# Shaping a Nanobody Against the Ribonuclease P Protein

The target is the protein component of ribonuclease P from a member of the Chitinophagaceae; the sequence used here may be one domain of it. In bacteria, this small basic protein helps a catalytic RNA trim precursor transfer RNAs.

Target sequence: MTAIKSPHSYGKKEKLKSRKQIGQLFSAGKTIVAFPLKAIYAWQQDAEETVQAGVTTSSRQFKKAVDRNRVKRILREAYRLNKPVLIESLQQKEKKLIIFFIFLGKELPVFEEVNDKMKYVLGKLVKEVVKISADETTATGT

The binder is a nanobody, a single antibody domain that reaches its target mainly through three variable loops, the CDRs.

Starting binder sequence: QVQLVESGGGLVQAGGSLRLSCAASGSTDTIVTSGWYRQAPGKQRELVAAILGDDIIYYADSVKGRFTLSRDNAKNTVYLQMNSLKPEDTAVYYCNVSGVGNYWGQGTQVTVSS

Here is the predicted structure of the unmutated complex.
Amino acid sequence: MTAIKSPHSYGKKEKLKSRKQIGQLFSAGKTIVAFPLKAIYAWQQDAEETVQAGVTTSSRQFKKAVDRNRVKRILREAYRLNKPVLIESLQQKEKKLIIFFIFLGKELPVFEEVNDKMKYVLGKLVKEVVKISADETTATGT
Amino acid sequence: QVQLVESGGGLVQAGGSLRLSCAASGSTDTIVTSGWYRQAPGKQRELVAAILGDDIIYYADSVKGRFTLSRDNAKNTVYLQMNSLKPEDTAVYYCNVSGVGNYWGQGTQVTVSS
Repeated sequence: MTAIKSPHSYGKKEKLKSRKQIGQLFSAGKTIVAFPLKAIYAWQQDAEETVQAGVTTSSRQFKKAVDRNRVKRILREAYRLNKPVLIESLQQKEKKLIIFFIFLGKELPVFEEVNDKMKYVLGKLVKEVVKISADETTATGT
Repeated sequence: QVQLVESGGGLVQAGGSLRLSCAASGSTDTIVTSGWYRQAPGKQRELVAAILGDDIIYYADSVKGRFTLSRDNAKNTVYLQMNSLKPEDTAVYYCNVSGVGNYWGQGTQVTVSS
């Protein structure tokens, strides 16, 4: 039985076919930082989805699973609310990416603070996408 | 900031085991990503294994199934258990941690004799 996802849902996490993608992020990923939020992203031409996104936090800062899950829920909610512009920009450029959002803070965050930083991070990423000329980016190699 | 001390390297016969340790001190609460890289003579440094955040672990294909990455938060230490070692695993192994900042250890030599 397959659930239908809403536009703001990521009920199913990326599968561990993302092991290859995680290796790519460690090897060649680019970063955007807006404390307490960090994003690591890489272009992914072979992905089925326009964006495959994950969230994480430090087990050192949050020893209880309930606290880690709350942080991850706040990150995911902020991403879901702000992702449409990024997805539209990527679709217009026929680009796909993988991204991880990492919480760097020491204390449980307030949603509004994370949401503001998510807007900033995704806004910077949209600027990177918009710089890609559709006519000029069909060339191979750089 | 963060200082890293690696230990556990050495000389071992093929098929043997070693356990590398990377003890972190200083602003360790800023660490989110921890991992190990290695560099063999004449080769580029390569990622071996890493932990991203609270439970995502990556292994290079060449070590998968033989190496295990683990963490002891009470000791601020990351471990690399290396089993079934091969001469191809001979390299200097470097601990790396990142989060707010990005830090490297000085390296520890692992030599696997055939």

Residues are numbered sequentially along each chain, not by an antibody scheme. Every structure and every binding outcome below is computed, not measured, so each one is a prediction.

The site on the target combines a greasy patch with a charged rim. Ile22 and Phe26 come from helices, Phe100 and Ile102 from strands, and Phe35 and Leu104 from loops. Around them lie polar residues such as Ser27, Thr56, Thr57 and Ser59, and basic ones such as Arg19, Lys20, Lys38 and Arg68. In the starting model, the binder's Leu52 rests on Phe26, Thr56, Phe100 and Ile102 of the target, its Asp54 pairs with the target's Arg68 and Lys72, and its Val100 meets the target's Phe35 and Leu104.

Each candidate below carries one or more mutations and is compared with the parent, the best design so far. A candidate predicted to bind better becomes the next parent; otherwise the parent stays.

## 1. Glycine 53 to serine, serine 98 to asparagine

The parent is the starting binder. Its Gly53, in the second CDR, only grazes the target's Thr56 and Thr57. Its Ser98, in the third CDR, lies lightly against the target's Lys38.

The double variant of the binder is predicted to gain affinity, and it becomes the parent. Asn98 now packs against the target's Phe26 and hydrogen-bonds to Lys38, while Ser53 makes only slight contact with Thr56 and Lys72. The pose also shifts: the binder's Val32 gains Thr57 and Ser58, but its Leu47 and Ala50 leave Phe26. Asparagine's longer polar side chain probably helps at Lys38, though the two mutations are not separated.

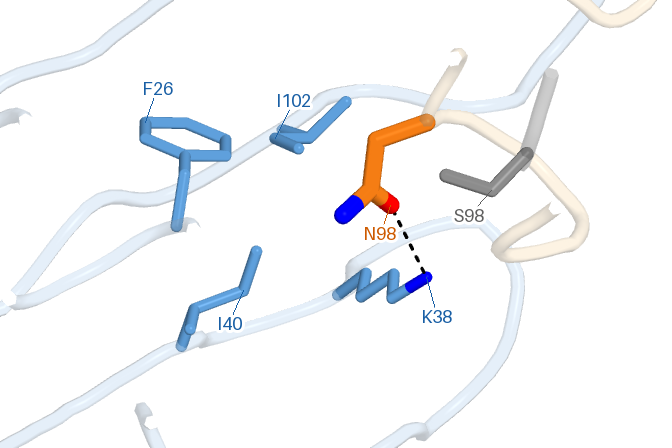
Serine 98 to asparagine, with the old side chain in gray, the new one in orange and the target's Phe26, Lys38, Ile40 and Ile102 in blue. These views use one predicted model apiece and draw its polar contacts as dashes; some don't hold up in repeat predictions, and the text doesn't count them.

## 2. Isoleucine 31 to phenylalanine, leucine 52 to isoleucine, valine 100 to alanine

These mutations fall one in each CDR. In the parent, the backbone of Ile31 hydrogen-bonds to the target's Ser58. Leu52 packs on the target's Ile22, and its backbone hydrogen-bonds to Thr56. Val100 rests on the target's Leu104.

The triple mutation is a large predicted loss for binding, and the parent stays. The model settles on no reliable pose, so there are no new contacts to read. Alanine is smaller than valine and offers Leu104 less surface, which may contribute, but the three changes cannot be told apart.

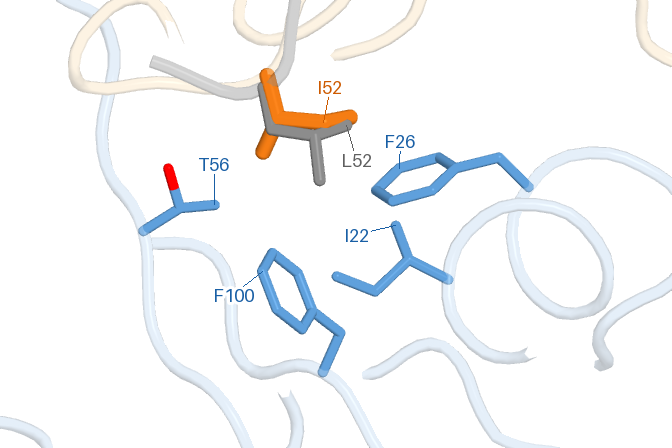
Leucine 52 to isoleucine, shown with the target's Ile22, Phe26, Thr56 and Phe100.

## 3. Leucine 52 to threonine, aspartate 54 to asparagine, tyrosine 58 to glutamine

All three positions lie in the second CDR. In the parent, Leu52 covers the target's Ile22, Asp54 forms a salt bridge with the target's Arg68, and Tyr58 packs on the target's Arg19.

Affinity of the binder for the target following these mutations, with the parent as reference, is predicted to decrease sharply. The parent is kept. The modelled complex is too uncertain to supply contacts. A plausible reason is that threonine is smaller and more polar than leucine, a poor match for Ile22, but the other two mutations may matter as much.

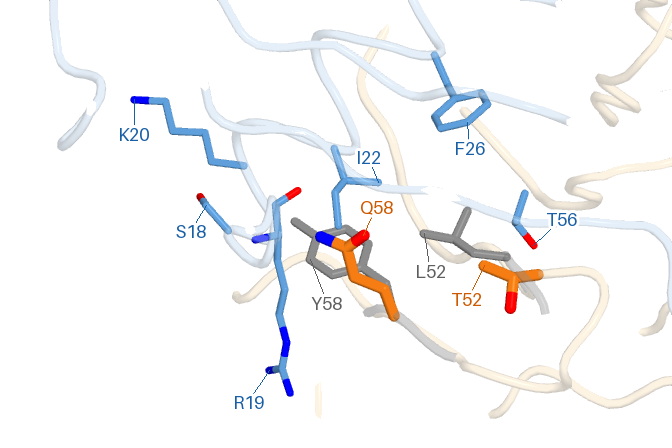
Tyrosine 58 to glutamine and leucine 52 to threonine, laid onto the parent's pose near the target's Ser18, Arg19, Lys20, Ile22, Phe26 and Thr56.

## 4. Leucine 52 to serine, tyrosine 59 to alanine

Leu52 again starts from its packing on the target's Ile22 and its backbone hydrogen bond to Thr56. Tyr59, also in the second CDR, has only marginal contact with the target's Arg19.

With this pair of mutations, binding is predicted to weaken, and the parent stays. Ser52 holds no steady contact with the target, and Ala59 stays as marginal as the tyrosine was. The neighbouring Ser53 gains a hydrogen bond to the backbone of the target's Thr57 and packs on Ser58, yet this does not make up the difference. Small, polar serine probably cannot replace leucine's greasy surface.

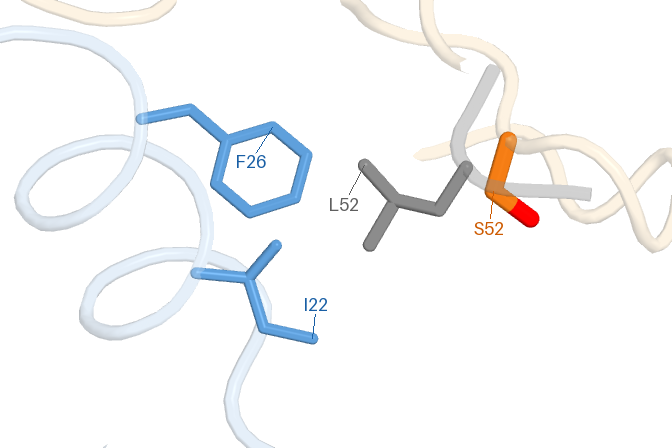
Leucine 52 to serine, shown with the target's Ile22 and Phe26.

## 5. Leucine 52 to asparagine, tyrosine 59 to tryptophan

The same two positions change together, from the same parent. Leu52 supplies the contacts with the target's Ile22 and Thr56, and Tyr59 sits at the edge near Arg19.

The double variant of the binder is predicted to lose much of its affinity, so the parent carries on. No dependable pose emerges. Asparagine is polar where leucine is greasy, which likely suits Ile22 badly, but the bulkier tryptophan could also be at fault.

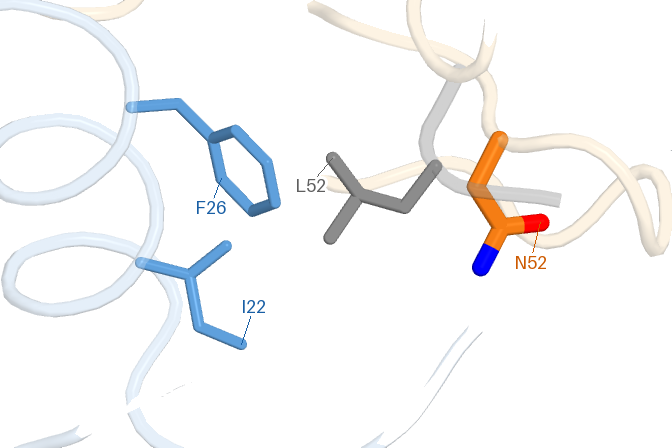
Leucine 52 to asparagine, shown with the target's Ile22 and Phe26.

## 6. Leucine 52 to serine, aspartate 54 to asparagine

In the parent, Leu52 packs on the target's Ile22, while Asp54 forms its salt bridge with the target's Arg68. Asparagine is close to aspartate in size but carries no charge.

This pair is a large predicted loss for binding, and the parent is unchanged. The model again gives no trustworthy contacts. Losing leucine's greasy surface is a likely part of the reason; how much the missing charge adds cannot be isolated here.

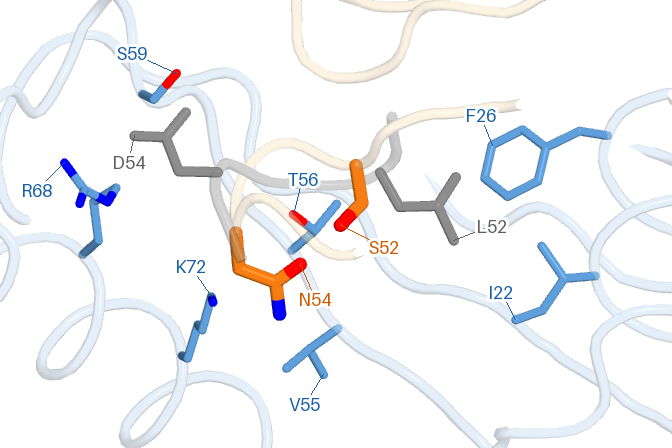
Aspartate 54 to asparagine and leucine 52 to serine, laid onto the parent's pose near the target's Ile22, Phe26, Val55, Thr56, Ser59, Arg68 and Lys72.

## 7. Tyrosine 58 to leucine

This mutation stands alone. Tyr58, in the second CDR, packs on the target's Arg19 in the parent.

Affinity of the binder for the target following tyrosine 58 to leucine, with the parent as reference, is predicted to be about the same. The parent is retained. Leu58 still packs on Arg19 and adds the target's Ile22. Greasy contact with Ile22 may offset the loss of the aromatic ring.

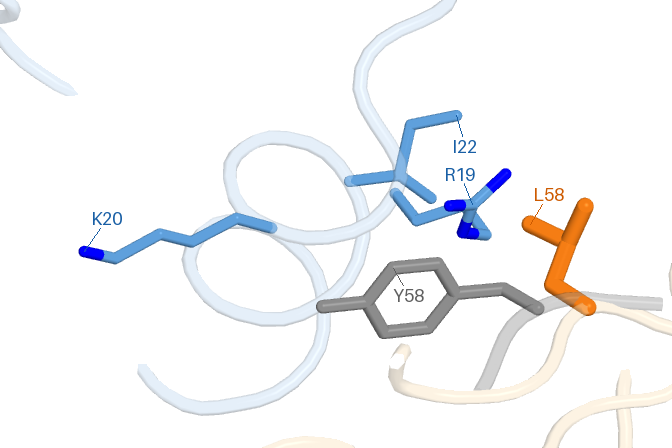
Tyrosine 58 to leucine, shown with the target's Arg19, Lys20 and Ile22.

## 8. Aspartate 55 to glutamate, tyrosine 59 to alanine, valine 100 to tyrosine

Asp55 and Tyr59 are in the second CDR, Val100 in the third. In the parent, Asp55 has no steady contact with the target, Tyr59 brushes Arg19, and Val100 packs on Leu104.

With these three mutations, binding is predicted to improve, and the candidate becomes the parent. Tyr100 packs on both Phe35 and Leu104 of the target, while Glu55 and Ala59 hold no steady contact. Elsewhere, the binder's Tyr37 hydrogen-bonds to the backbone of the target's Gly23. Leu52 gains packing on Thr56 and Phe100 but gives up its backbone hydrogen bond to Thr56, and Val32 leaves Thr57. Tyrosine's larger aromatic side chain probably covers the greasy edge better than valine, though the gain belongs to the set.

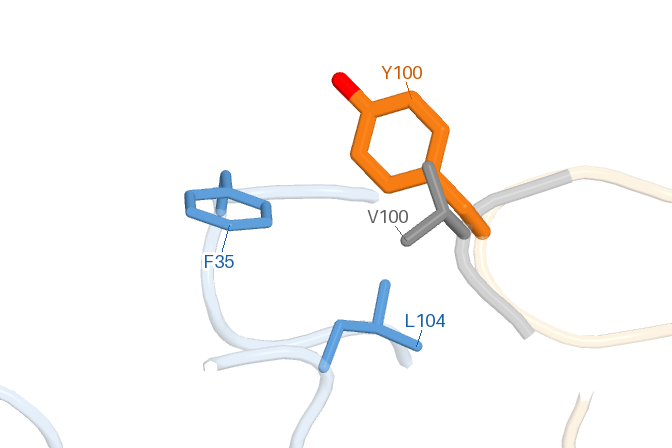
Valine 100 to tyrosine, shown with the target's Phe35 and Leu104.

## 9. Serine 53 to glycine, tyrosine 58 to phenylalanine, glycine 101 to alanine

In the new parent, the side chain of Ser53 hydrogen-bonds to the backbone of the target's Thr57. Tyr58 packs on the target's Arg19 and Lys20, and Gly101, in the third CDR, lies loosely by Lys38.

The triple variant of the binder is predicted to lose affinity heavily, and the parent stays. Its pose is not reliable enough to interpret. Glycine has no side chain with which to keep the bond to Thr57, a possible contributor, but the mutations are not tested separately.

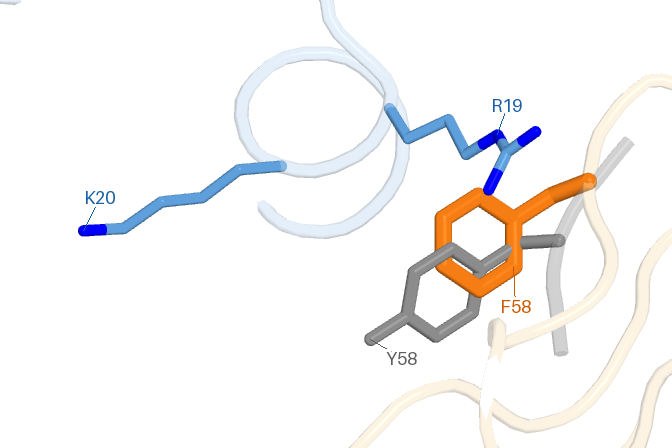
Tyrosine 58 to phenylalanine, shown with the target's Arg19 and Lys20.

## 10. Threonine 33 to phenylalanine

Thr33, in the first CDR, packs on the target's Phe26 in the parent. It is the only residue changed.

Threonine 33 to phenylalanine is a large predicted gain for binding, and the candidate becomes the parent. Phe33 packs on both Gly23 and Phe26 of the target. Around it, the binder's Tyr37 exchanges its bond to the backbone of Gly23 for one to Ser27, and Asn96 also bonds to and packs on Ser27. Leu52 loses Thr56, and Asn98 loses Phe26. A large aromatic side chain facing the target's own phenylalanine is the likely reason, and here no second mutation shares the credit.

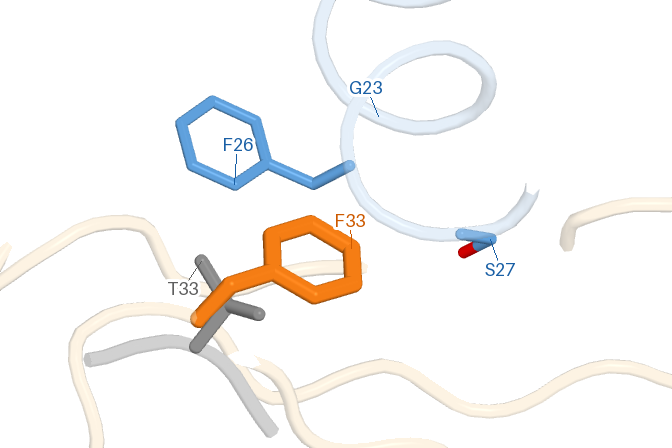
Threonine 33 to phenylalanine, shown with the target's Gly23, Phe26 and Ser27.

## 11. Tyrosine 58 to phenylalanine, asparagine 96 to aspartate

In the parent, Tyr58 packs on the target's Lys20. Asn96, in the third CDR, hydrogen-bonds to the target's Ser27 and packs on it.

Affinity of the binder for the target following this pair, with the parent as reference, is predicted to fall steeply. The parent remains. With no confident model of the complex, the contacts do not explain the result, and neither mutation can be singled out.

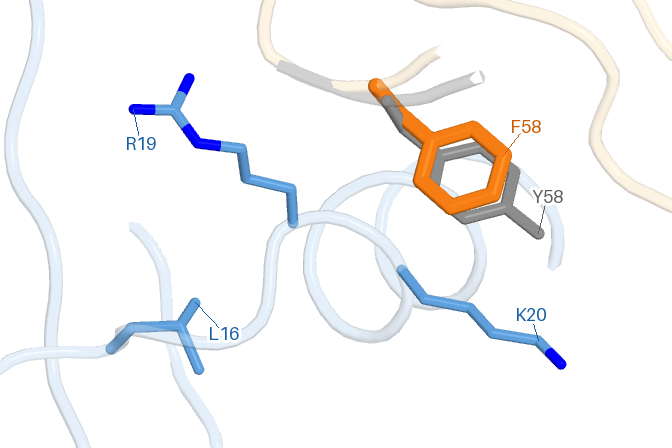
Tyrosine 58 to phenylalanine, shown with the target's Leu16, Arg19 and Lys20.

## 12. Serine 53 to arginine

Only Ser53 changes. In the parent, its side chain hydrogen-bonds to the backbone of the target's Thr57.

With serine 53 to arginine, binding is predicted to weaken greatly, and the parent stays. Arg53 packs on Thr56 and Thr57 but comes close to Arg68 and Lys72 of the target. The binder's Ile57 gains Arg19 and Asn98 regains Phe26, while Asn96 loses its hydrogen bond to Ser27. Repulsion between like positive charges is the probable reason.

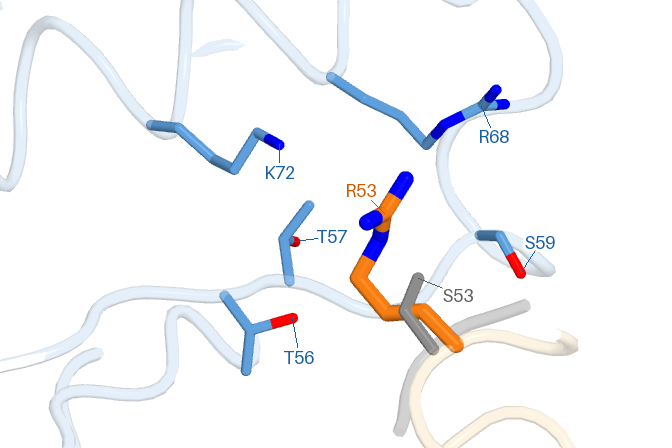
Serine 53 to arginine, shown with the target's Thr56, Thr57, Ser59, Arg68 and Lys72.

## 13. Threonine 30 to asparagine, phenylalanine 33 to tyrosine

Both residues are in the first CDR. In the parent, Thr30 skims the target's Ser58 and Leu104, and Phe33 packs on Gly23 and Phe26.

The double variant of the binder is predicted to keep roughly the same affinity, so the parent is not replaced. Tyr33 holds the same packing and adds a hydrogen bond to the backbone of Gly23; Asn30 stays at the margin, now also near Gln61. The binder's Tyr37 bonds to the backbone of Gly23 too, and Asn98 packs on Phe26, but Asn96 loses its bond to Ser27. Tyrosine keeps the aromatic ring, which may be why so little changes.

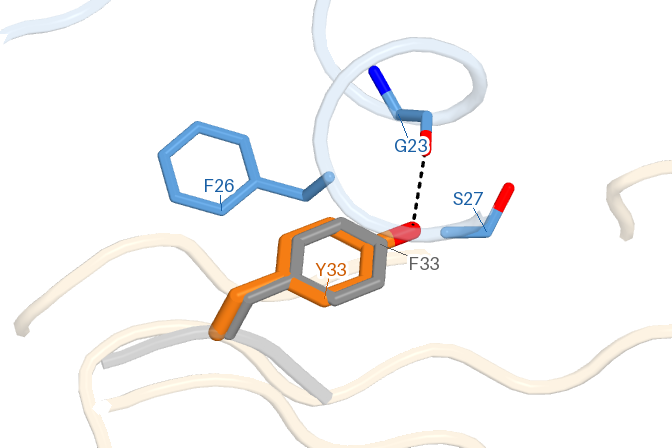
Phenylalanine 33 to tyrosine, shown with the target's Gly23, Phe26 and Ser27.

## 14. Phenylalanine 33 to tyrosine, glycine 99 to tyrosine

Phe33 starts from the same packing on the target's Gly23 and Phe26. Gly99, in the third CDR, uses its backbone to hydrogen-bond to Lys38.

This pair is a predicted loss for binding, and the parent stays. Tyr33 keeps its packing and gains the bond to the backbone of Gly23, and Tyr99 retains the backbone bond to Lys38. The binder's Leu47 loses Gly23, however, and Asn96 loses its bond to Ser27. The bulk added at position 99 may be poorly accommodated, but the contacts do not settle it.

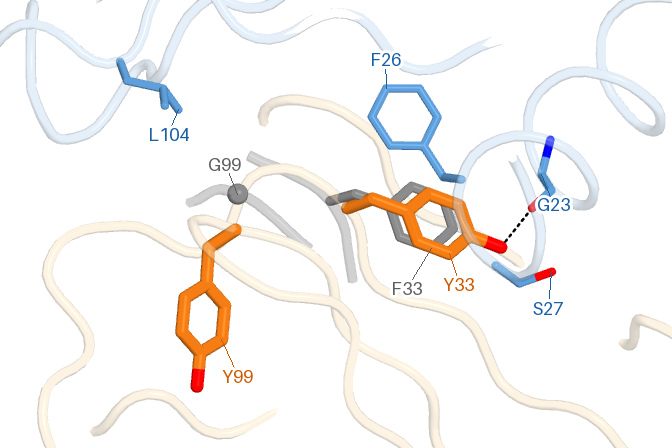
Phenylalanine 33 to tyrosine and glycine 99 to tyrosine, shown with the target's Gly23, Phe26, Ser27 and Leu104.

## 15. Aspartate 54 to histidine

Asp54, in the second CDR, hydrogen-bonds to the target's Ser59 in the current parent. It changes alone.

Affinity of the binder for the target following aspartate 54 to histidine, with the parent as reference, is predicted to hold about level, and the parent is kept. His54 packs on the target's Arg68 instead of bonding to Ser59. One modest contact replacing another may explain the balance.

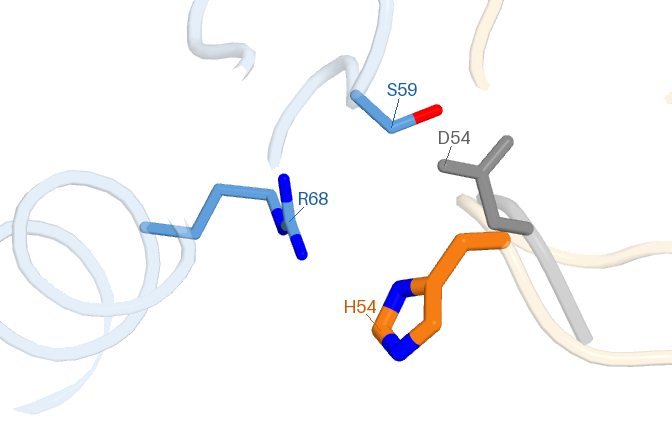
Aspartate 54 to histidine, shown with the target's Ser59 and Arg68.

## The best design

The best design is the parent established by threonine 33 to phenylalanine. Relative to the start, it carries Phe33, Ser53, Glu55, Ala59, Asn98 and Tyr100, and its predicted binding is far better.

Final binder sequence: QVQLVESGGGLVQAGGSLRLSCAASGSTDTIVFSGWYRQAPGKQRELVAAILSDEIIYAADSVKGRFTLSRDNAKNTVYLQMNSLKPEDTAVYYCNVNGYGNYWGQGTQVTVSS

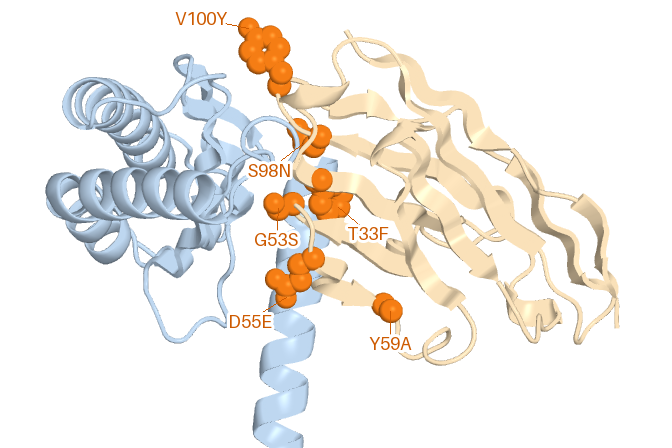
The whole final complex, with the target in pale blue, the binder in pale orange and the side chains that differ from the start as orange spheres.

## What this target wants from a binder

The predictions favor a large aromatic side chain at position 33, set against the target's Phe26 and Gly23. This is the clearest lesson, because phenylalanine is tested there alone. Tyrosine seems tolerated, although it appears only alongside other mutations.

At position 52, they favor keeping leucine over the target's greasy patch. Every replacement tried, whether isoleucine, threonine, serine or asparagine, comes with a predicted loss, but always in company. At position 100, tyrosine against Phe35 and Leu104 belongs to an improved set and alanine to a much weaker one, which hints that size helps.

Position 53 calls for something small and uncharged. Serine can bond to the backbone of the target's Thr57, whereas arginine, tested alone, is strongly disfavored near Arg68 and Lys72. In the third CDR, the polar side chains of Asn96 and Asn98 serve Ser27 and Lys38, and Gly99 is best left small, with some doubt since its only replacement is paired.

Other positions are more forgiving or less clear. Position 54 accepts histidine in place of aspartate. Position 58 accepts leucine when tested alone, while phenylalanine appears only in failing combinations that do not identify the cause. Alanine at 59 appears in both a weaker and a stronger candidate, so that tyrosine does not look essential. In the final model, Glu55 forms a salt bridge with the target's Arg19, a reasonable use of negative charge on this basic surface.

Overall, the predictions favor filling the greasy patch with leucine and aromatic rings, meeting its rim with small polar groups, and avoiding added positive charge beside Arg68 and Lys72.